# Fitting an antibody to an acidic helical surface of ParE

Carboxylates are comfortable in water, and a binder that covers them must make up for the solvation they lose. That is the problem posed by this site on the plasmid stabilization system protein ParE from Myxococcia, where acidic and nonpolar side chains lie together on a helical surface. The binder is an antibody Fv. All structures and effects on binding described here are computed predictions, not laboratory measurements.

Target sequence: MIHLELHPGAAQEVDAIIDWYEDQREGLGAEFLAQLRRDLQSITENPRTNPPWPGARTRALDVRRFIMERFPFVLPYVMREDLVVVLAIAHVRRRPGYWLERAKPPRRR

Starting Fv: VH: EVQLQQSGAELVRPGALVKLSCKASGFNLAKYRMHWVKQRPEQGLELIGWIRLKFGILIYDPKFQDKASITADTSSNTAYLQLSSLTSEDTAVYYCARRNKTSLDYWGQGTTLTVSS VL: DIKMTQSPSSMSASLGESVTITCKASRDIDKKLSWYQQKPWKSPKTLIYYATKLADGVPSRFSGSGSGQDYSLTISSLESDDTATYYCLQSDQSLVTFGSGTKLELK

Predicted structure:
């Protein structure tokens, strides 16, 4: 059974994106969230079929990418056994890889 | 009139679990980011996290991700903070607060939690 | 994460004087900063939001200024009731950060 989590940074981005779209038009943030949920479901159904994120650093970390439907965001994620961790809800115009530090395994505690 | 009414003081033993409440009146709690803030004796304010129930968003400060559980209930218009595996470091006053865009514009009166062996 | 450096940590001042408390963010926060007053045994009270805007019911002798990374709270014509701890808060990220506080005592 595949589980999915958002990295805390990704969750903060969801919150900020919803606010931005609600400022543009009431209900548009809800449409974004509904699409995001469908896309996250798609990742959990076939987590290994999405292409790797291009670049040497992201390949070494085994980062994969999912391009959102309807909205200009890309979802970089990693797999840890049966866990998908979505690293960011990254706007396509943002600097690629700003989320790379989120791909590191959690520190041992 | 906007108000946040918090539950009463708690005295608990180490290792216990406690659930604090924050009842909102005068507004729909689900539409706002409802924050929980910790203040140890003679210390500053620390964010624990917040919940925005309308969109199902829940965010924790990393320091509290394994300590705290934030929930809310629309039918009672109440937010909750559950703290687990209590230690003396959890002895503090806990506030709930409503976020309005860039500020925490309304605060509860605080709930004192004392963890004592 | 955004770090907030608040100074001074404590101060004493006389009635009628003017004092300034500062907060510096580790990056530009676009005026998304608020100021709070907390009296002993009381919950915090909002004074200033969006760096410069006075909250309802707050006397005009409280004022906020700043932009970018650097922000200030000024309290003019100090009154005995101003004895409190003051905090700044950044809200440019969803995960907000408090300054460490400034304890103000009047003589």
């Amino acid at each position: 059974m595949i589980h999915l989590e958002l990295h805390p940074g990704a969750a903060q981005e969801v919150d900020a994106i919803i606010d931005w779209y609600e400022d543009q038009r009431e209900g548009l943030g809800a449409e974004f969230l509904a699409q995001l949920r469908r896309d996250l479901q798609s990742i959990t159904e076939n987590p290994r079929t999405n292409p790797p994120w291009p670049g040497a650093r992201t390949r070494a970390l085994d980062v994969r990418r999912f391009i959102m439907e309807r909205f200009p965001f890309v979802l970089p994620y990693v797999m840890r056994e049966d866990l998908v961790v979505v690293l960011a809800i990254a706007h396509v115009r943002r600097r690629p890889g700003y989320w790379l530090e989120r791909a590191k395994p959690p520190r041992r505690r | 009139e906007v108000q946040l009414q918090q539950s009463g003081a708690e005295l608990v033993r180490p290792g216990a679990l406690v659930k604090l409440s924050c009842k909102a009146s005068g507004f729909n709690l689900a539409k706002y980011r409802m924050h929980w803030v910790k203040q140890r004796p003679e210390q500053g304010l620390e964010l624990i996290g917040w919940i925005r129930l309308k969109f199902g968003i829940l965010i924790y400060d990393p320091k509290f991700q394994d300590k705290a559980s934030i929930t809310a209930d629309t039918s009672s218009n109440t937010a909750y903070l559950q703290l687990s595996s209590l230690t003396s470091e959890d002895t503090a006053v806990y506030y709930c607060a409503r976020r309005n865009k860039t500020s925490l514009d309304y605060w509860g009166q605080g709930t004192t939690l004392t963890v004592s062996s | 994460d955004i770090k907030m450096t608040q100074s001074p940590s404590s101060m004493s001042a006389s009635l009628g004087e003017s004092v300034t408390i500062t907060c510096k963010a580790s990056r530009d926060i676009d005026k998304k900063l608020s100021w709070y007053q907390q009296k002993p045994w009381k919950s915090p009270k909002t004074l200033i939001y969006y760096a410069t805007k006075l909250a309802d019911g707050v006397p005009s002798r409280f004022s906020g200024s700043g932009s970018g990374q650097d922000y200030s709270l000024t309290i003019s014509s100090l009154e005995s009731d101003d004895t409190a701890t003051y905090y700044c808060l950044q809200s440019d990220q969803s995960l907000v950060t408090f300054g460490s506080g400034t304890k103000l005592e009047l003589k």

The prefixes H: and L: mark the antibody's heavy and light chains, each numbered sequentially, and residues without a prefix belong to ParE. Each mutant is made from, and compared with, the parent sequence, meaning the best design up to that point.

## The nonpolar side of CDR-H2

H:F55V shrinks a phenylalanine that rests against I18 and L33 of the target. In this mutant, the predicted hold on ParE is weaker. No reliable bound arrangement emerges, so the reason is an inference: valine may be too short to reach that nonpolar patch.

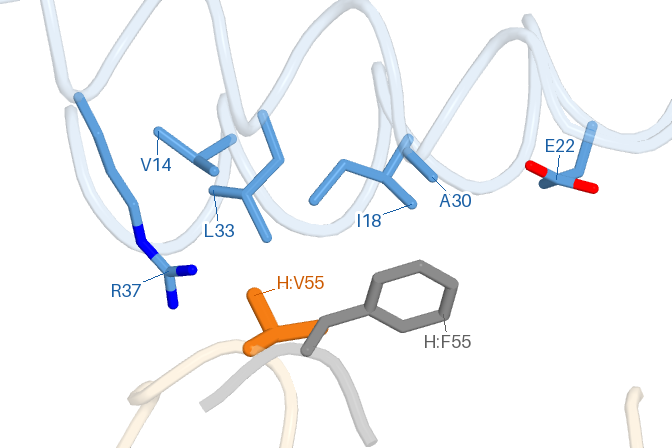
H:F55V near I18, L33 and R37, with the old side chain in gray, the new one in orange and target residues in blue. Only one of the repeated predictions is pictured each time, with dashes for its possible hydrogen bonds; the text follows the consensus of the predictions, so the two can differ.

H:I57N puts an amide in place of an isoleucine that lies against D15. Computed binding is diminished, and the model cannot place the antibody with confidence. Even beside a charged residue, this position may need a hydrocarbon surface.

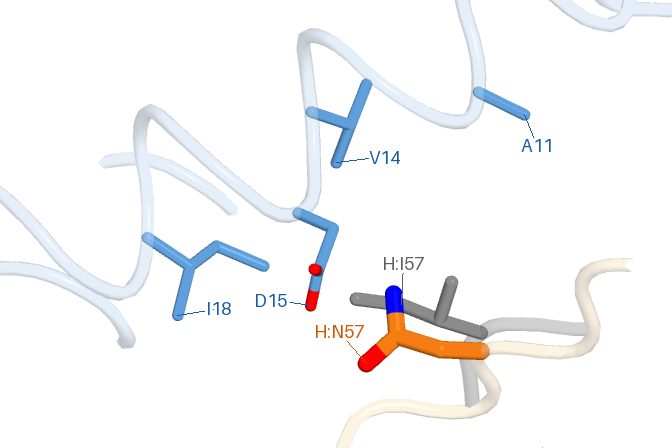
H:I57N with A11, V14, D15 and I18.

## CDR-L3 and CDR-H2 along the helix

L:L95Q alters a leucine whose backbone forms a hydrogen bond with Q12. The model suggests that recognition is essentially unaffected, and the parent sequence is kept. Glutamine only grazes Q12, which implies that the leucine side chain contributes little.

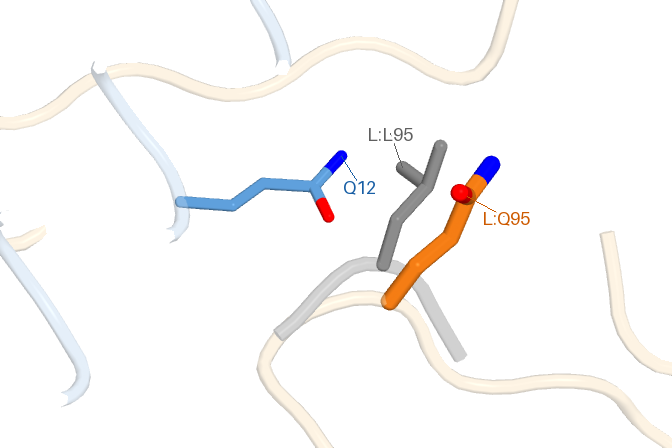
L:L95Q beside Q12.

H:R52H replaces an arginine that forms salt bridges with D15 and D19. Against the parent sequence, it loses heavily on predicted binding. The complex has no dependable geometry. Histidine is shorter and mostly uncharged at neutral pH, so it probably cannot pair with the aspartates as arginine does.

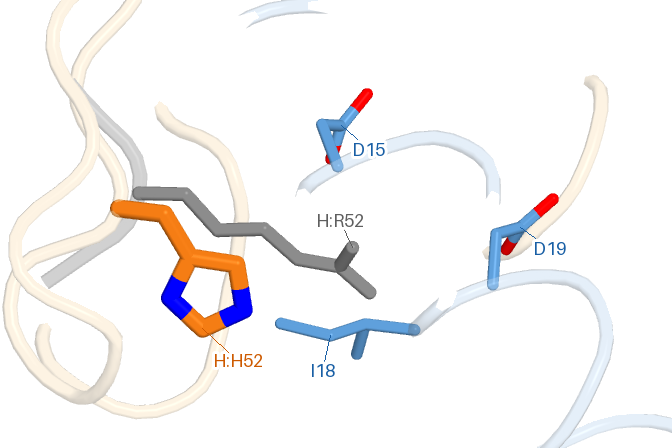
H:R52H with D15, I18 and D19.

H:F55I exchanges the ring that covers I18 and L33 for a branched aliphatic group. The computed consequence for complex formation is negligible, and phenylalanine stays. Isoleucine still meets both residues, although D15 loses its contact with H:I57 and its hydrogen bond with L:S94. Isoleucine has one more carbon than valine, so nonpolar reach seems to matter more here than aromaticity.

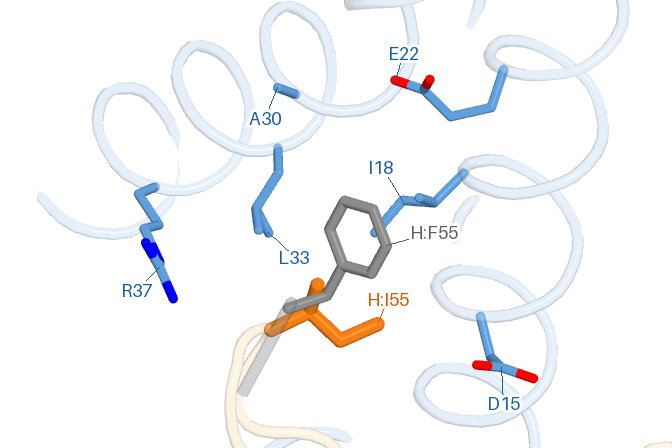
H:F55I among I18, E22, A30 and L33.

L:Q93E adds a negative charge where glutamine just brushes Q12. Modelled recognition is intact but no better, so the replacement is not adopted. Glutamate makes the same glancing contact, and its charge presumably remains in water at the edge of the site.

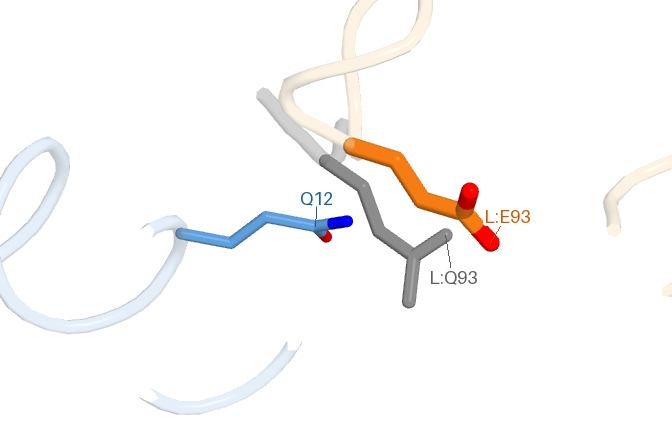
L:Q93E beside Q12.

## The heavy chain around D15 and D19

H:R52N substitutes a short, neutral amide for the arginine that pairs with D15 and D19. The antibody's expected hold on the target is weaker, and its position becomes uncertain. Asparagine can donate hydrogen bonds, but these apparently do not make up for arginine's charge and length.

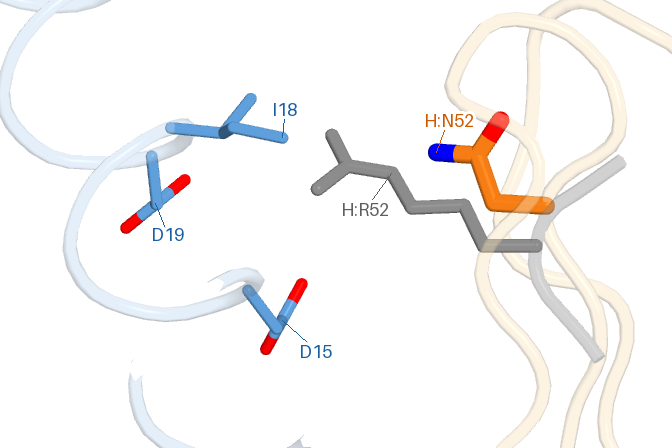
H:R52N with D15, I18 and D19.

H:I57K places a positive charge where isoleucine touches D15. Predicted binding is greatly diminished, with no trustworthy complex to inspect. Together with the asparagine mutant, this suggests that the position needs nonpolar packing. A nearby carboxylate does not guarantee a salt bridge, because the geometry must also suit one.

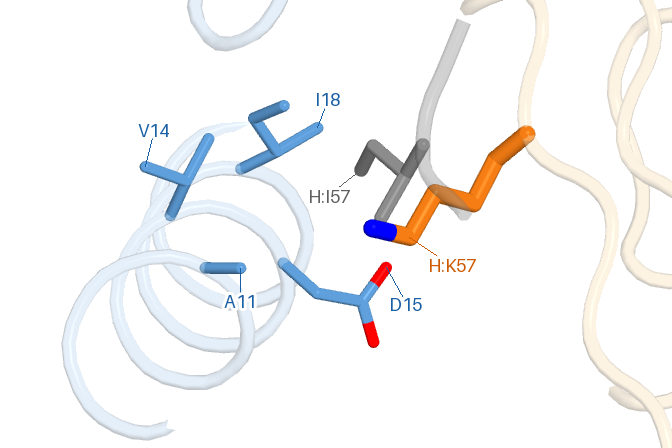
H:I57K with A11, V14, D15 and I18.

H:R52E reverses the charge of the arginine bridging D15 and D19. The model suggests that this severely hinders recognition, and it settles on no convincing binding mode. The likely cause is that attraction to the aspartates turns into repulsion.

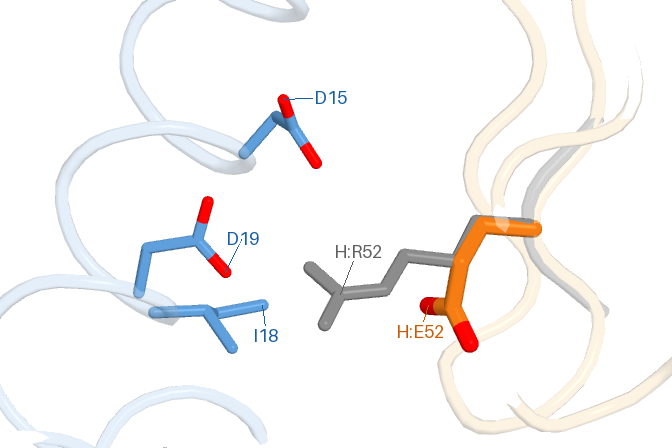
H:R52E laid onto the pose of the parent sequence, near D15, I18 and D19.

H:W50M trades a bulky tryptophan lying against D15 for a slender, flexible methionine. Against the parent sequence, it wins on predicted binding by a wide margin and is carried forward. Methionine hardly reaches D15, but H:R52 gains a hydrogen bond to the backbone of that residue. Removing the rigid ring may let the arginine settle against the helix while position H:50 stays nonpolar. The benefit of a replacement can thus lie in a neighbour's contacts.

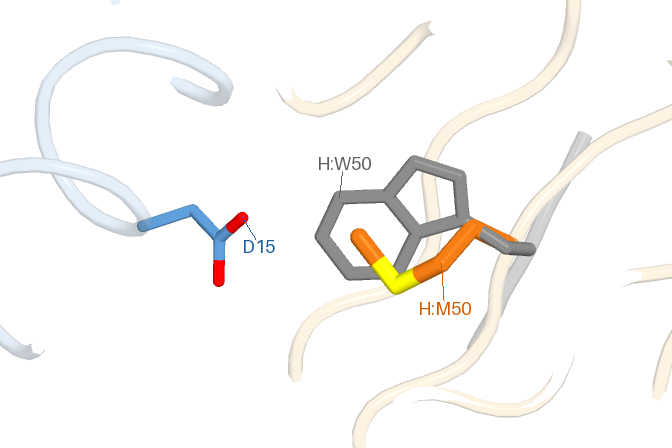
H:W50M beside D15.

H:R33K, in CDR-H1, changes the other arginine that forms salt bridges with D15 and D19. The computed result is a gain in complex formation, and the parent sequence becomes H:R33K/H:W50M. Lysine keeps both bridges, so the contacts do not explain the improvement.

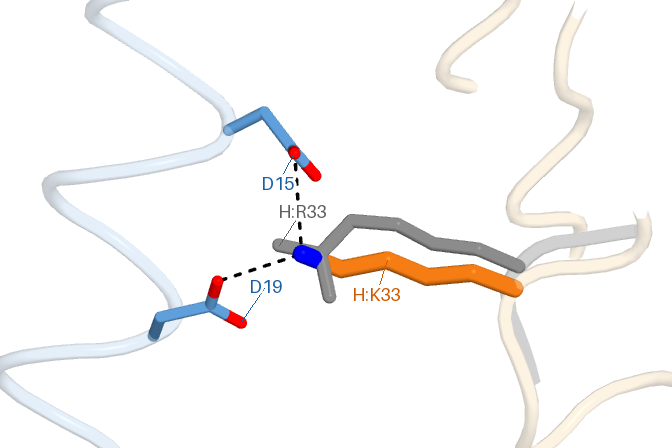
H:R33K with D15 and D19.

H:R52T removes the arginine that now engages the D15 backbone as well as both carboxylates. Modelled recognition is poorer in this mutant. Threonine makes only marginal contact with D15, and the backbone of L:S94 loses a hydrogen bond to Q12. As with histidine, asparagine and glutamate, the likely shortfall is the absence of a long, positively charged side chain.

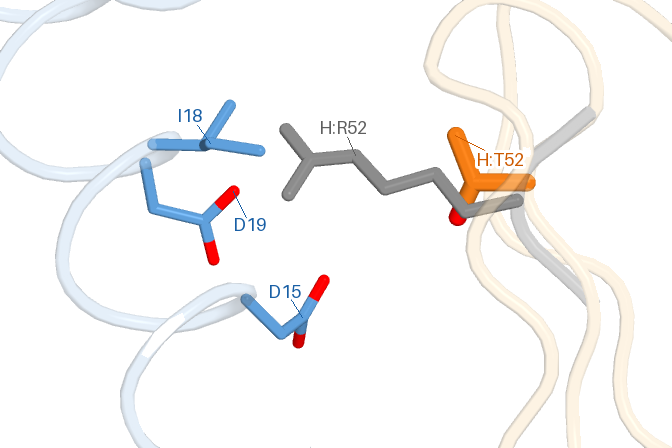
H:R52T with D15, I18 and D19.

## Both chains near Q12 and D15

L:S94K lengthens a serine that nestles against Q12 and D15, hydrogen bonding to D15 and, through its backbone, to Q12. The predicted hold on ParE is far weaker. No well-defined complex results, perhaps because lysine is too large for this space, however suitable its charge looks.

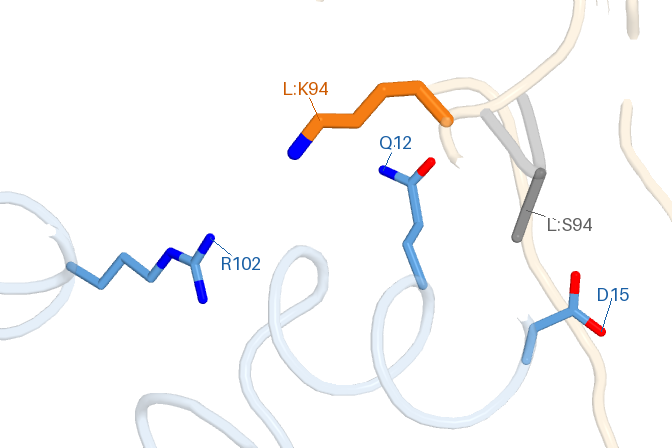
L:S94K laid onto the pose of the parent sequence, with Q12, D15 and R102.

L:S94A takes the hydroxyl from the same serine, between Q12 and D15. Computed binding is practically unaffected, and serine is retained. Alanine preserves the packing and the backbone bond to Q12. The hydrogen bond to D15 disappears, as does one from the H:F55 backbone to R37. Small size therefore appears more important than the hydroxyl.

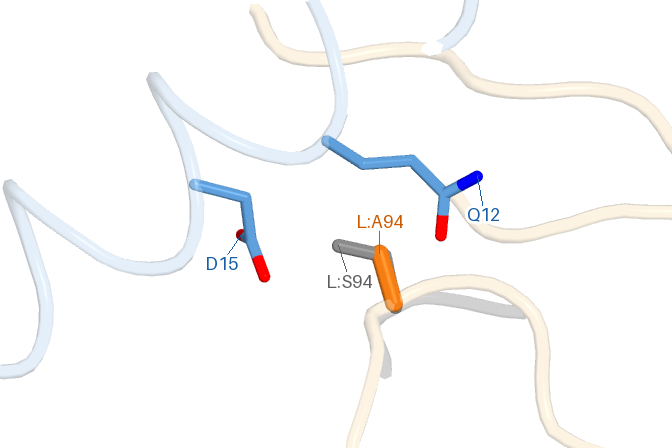
L:S94A with Q12 and D15.

H:M50D introduces a carboxylate where methionine lightly touches D15. The model suggests that this strongly hinders recognition. Aspartate makes no lasting contact with the target, and the backbones of L:S94 and L:L95 lose their bonds to Q12, although L:S94 gains one to the Q12 backbone. A negative charge is probably costly to bury here, especially near D15.

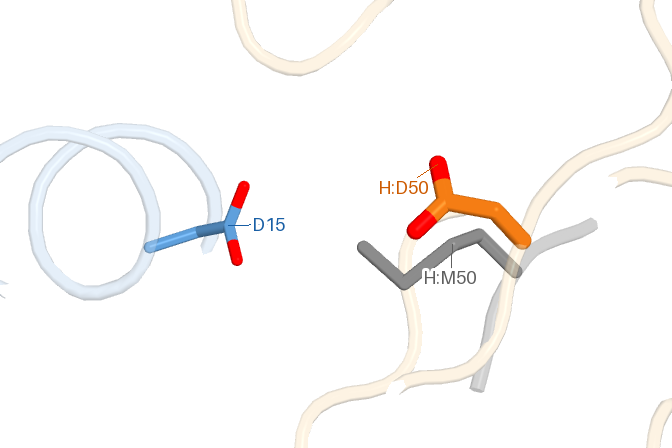
H:M50D beside D15.

L:Q93N shortens the glutamine that skims Q12. It roughly ties with the parent sequence on predicted binding and is not carried forward. Asparagine touches Q12 just as lightly, while the backbone bonds from L:S94 and L:L95 to Q12 are lost. Those bonds seem dispensable, so their loss alone is unlikely to explain the H:M50D result.

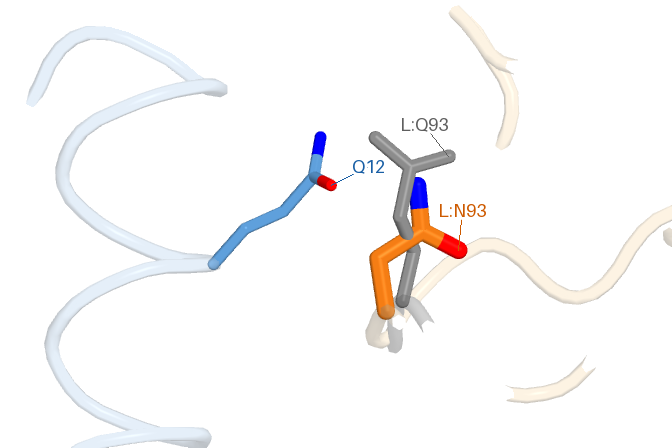
L:Q93N beside Q12.

## The whole interface

The best design overall is H:R33K/H:W50M. It is predicted to bind far better than the starting Fv, with moderate confidence in the modelled interface.

Final Fv: VH: EVQLQQSGAELVRPGALVKLSCKASGFNLAKYKMHWVKQRPEQGLELIGMIRLKFGILIYDPKFQDKASITADTSSNTAYLQLSSLTSEDTAVYYCARRNKTSLDYWGQGTTLTVSS VL: DIKMTQSPSSMSASLGESVTITCKASRDIDKKLSWYQQKPWKSPKTLIYYATKLADGVPSRFSGSGSGQDYSLTISSLESDDTATYYCLQSDQSLVTFGSGTKLELK

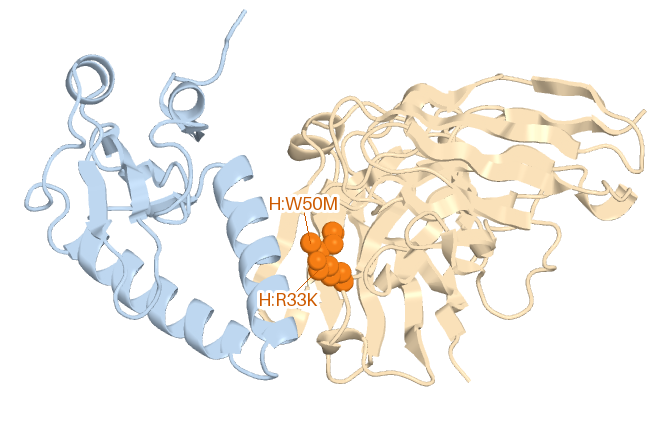
The whole final complex, with ParE in pale blue, the antibody in pale orange and the side chains changed by H:R33K/H:W50M as orange spheres.

The predictions favor a binder that meets D15 and D19 with long, positively charged side chains: arginine at H:52, and lysine in preference to arginine at H:33. Beside them, H:50 does best with a flexible, nonpolar methionine. Hydrophobic contacts surround this charged centre, with H:I57 against D15 and a side chain at H:55 large enough to reach I18 and L33, either phenylalanine or isoleucine. H:I59 covers A11 and Q12, although no mutant tests its importance. On the light chain, the model favors a small residue at L:94, while L:93 and L:95 tolerate the polar replacements tried.

The same predictions argue against acidic residues at H:50 or H:52, shorter neutral residues at H:52, a side chain as small as valine at H:55, and polar groups at H:57. They also disfavor lysine at H:57 and L:94. Even on this acidic surface, positive charge appears to help only where it has the room and orientation to meet the carboxylates.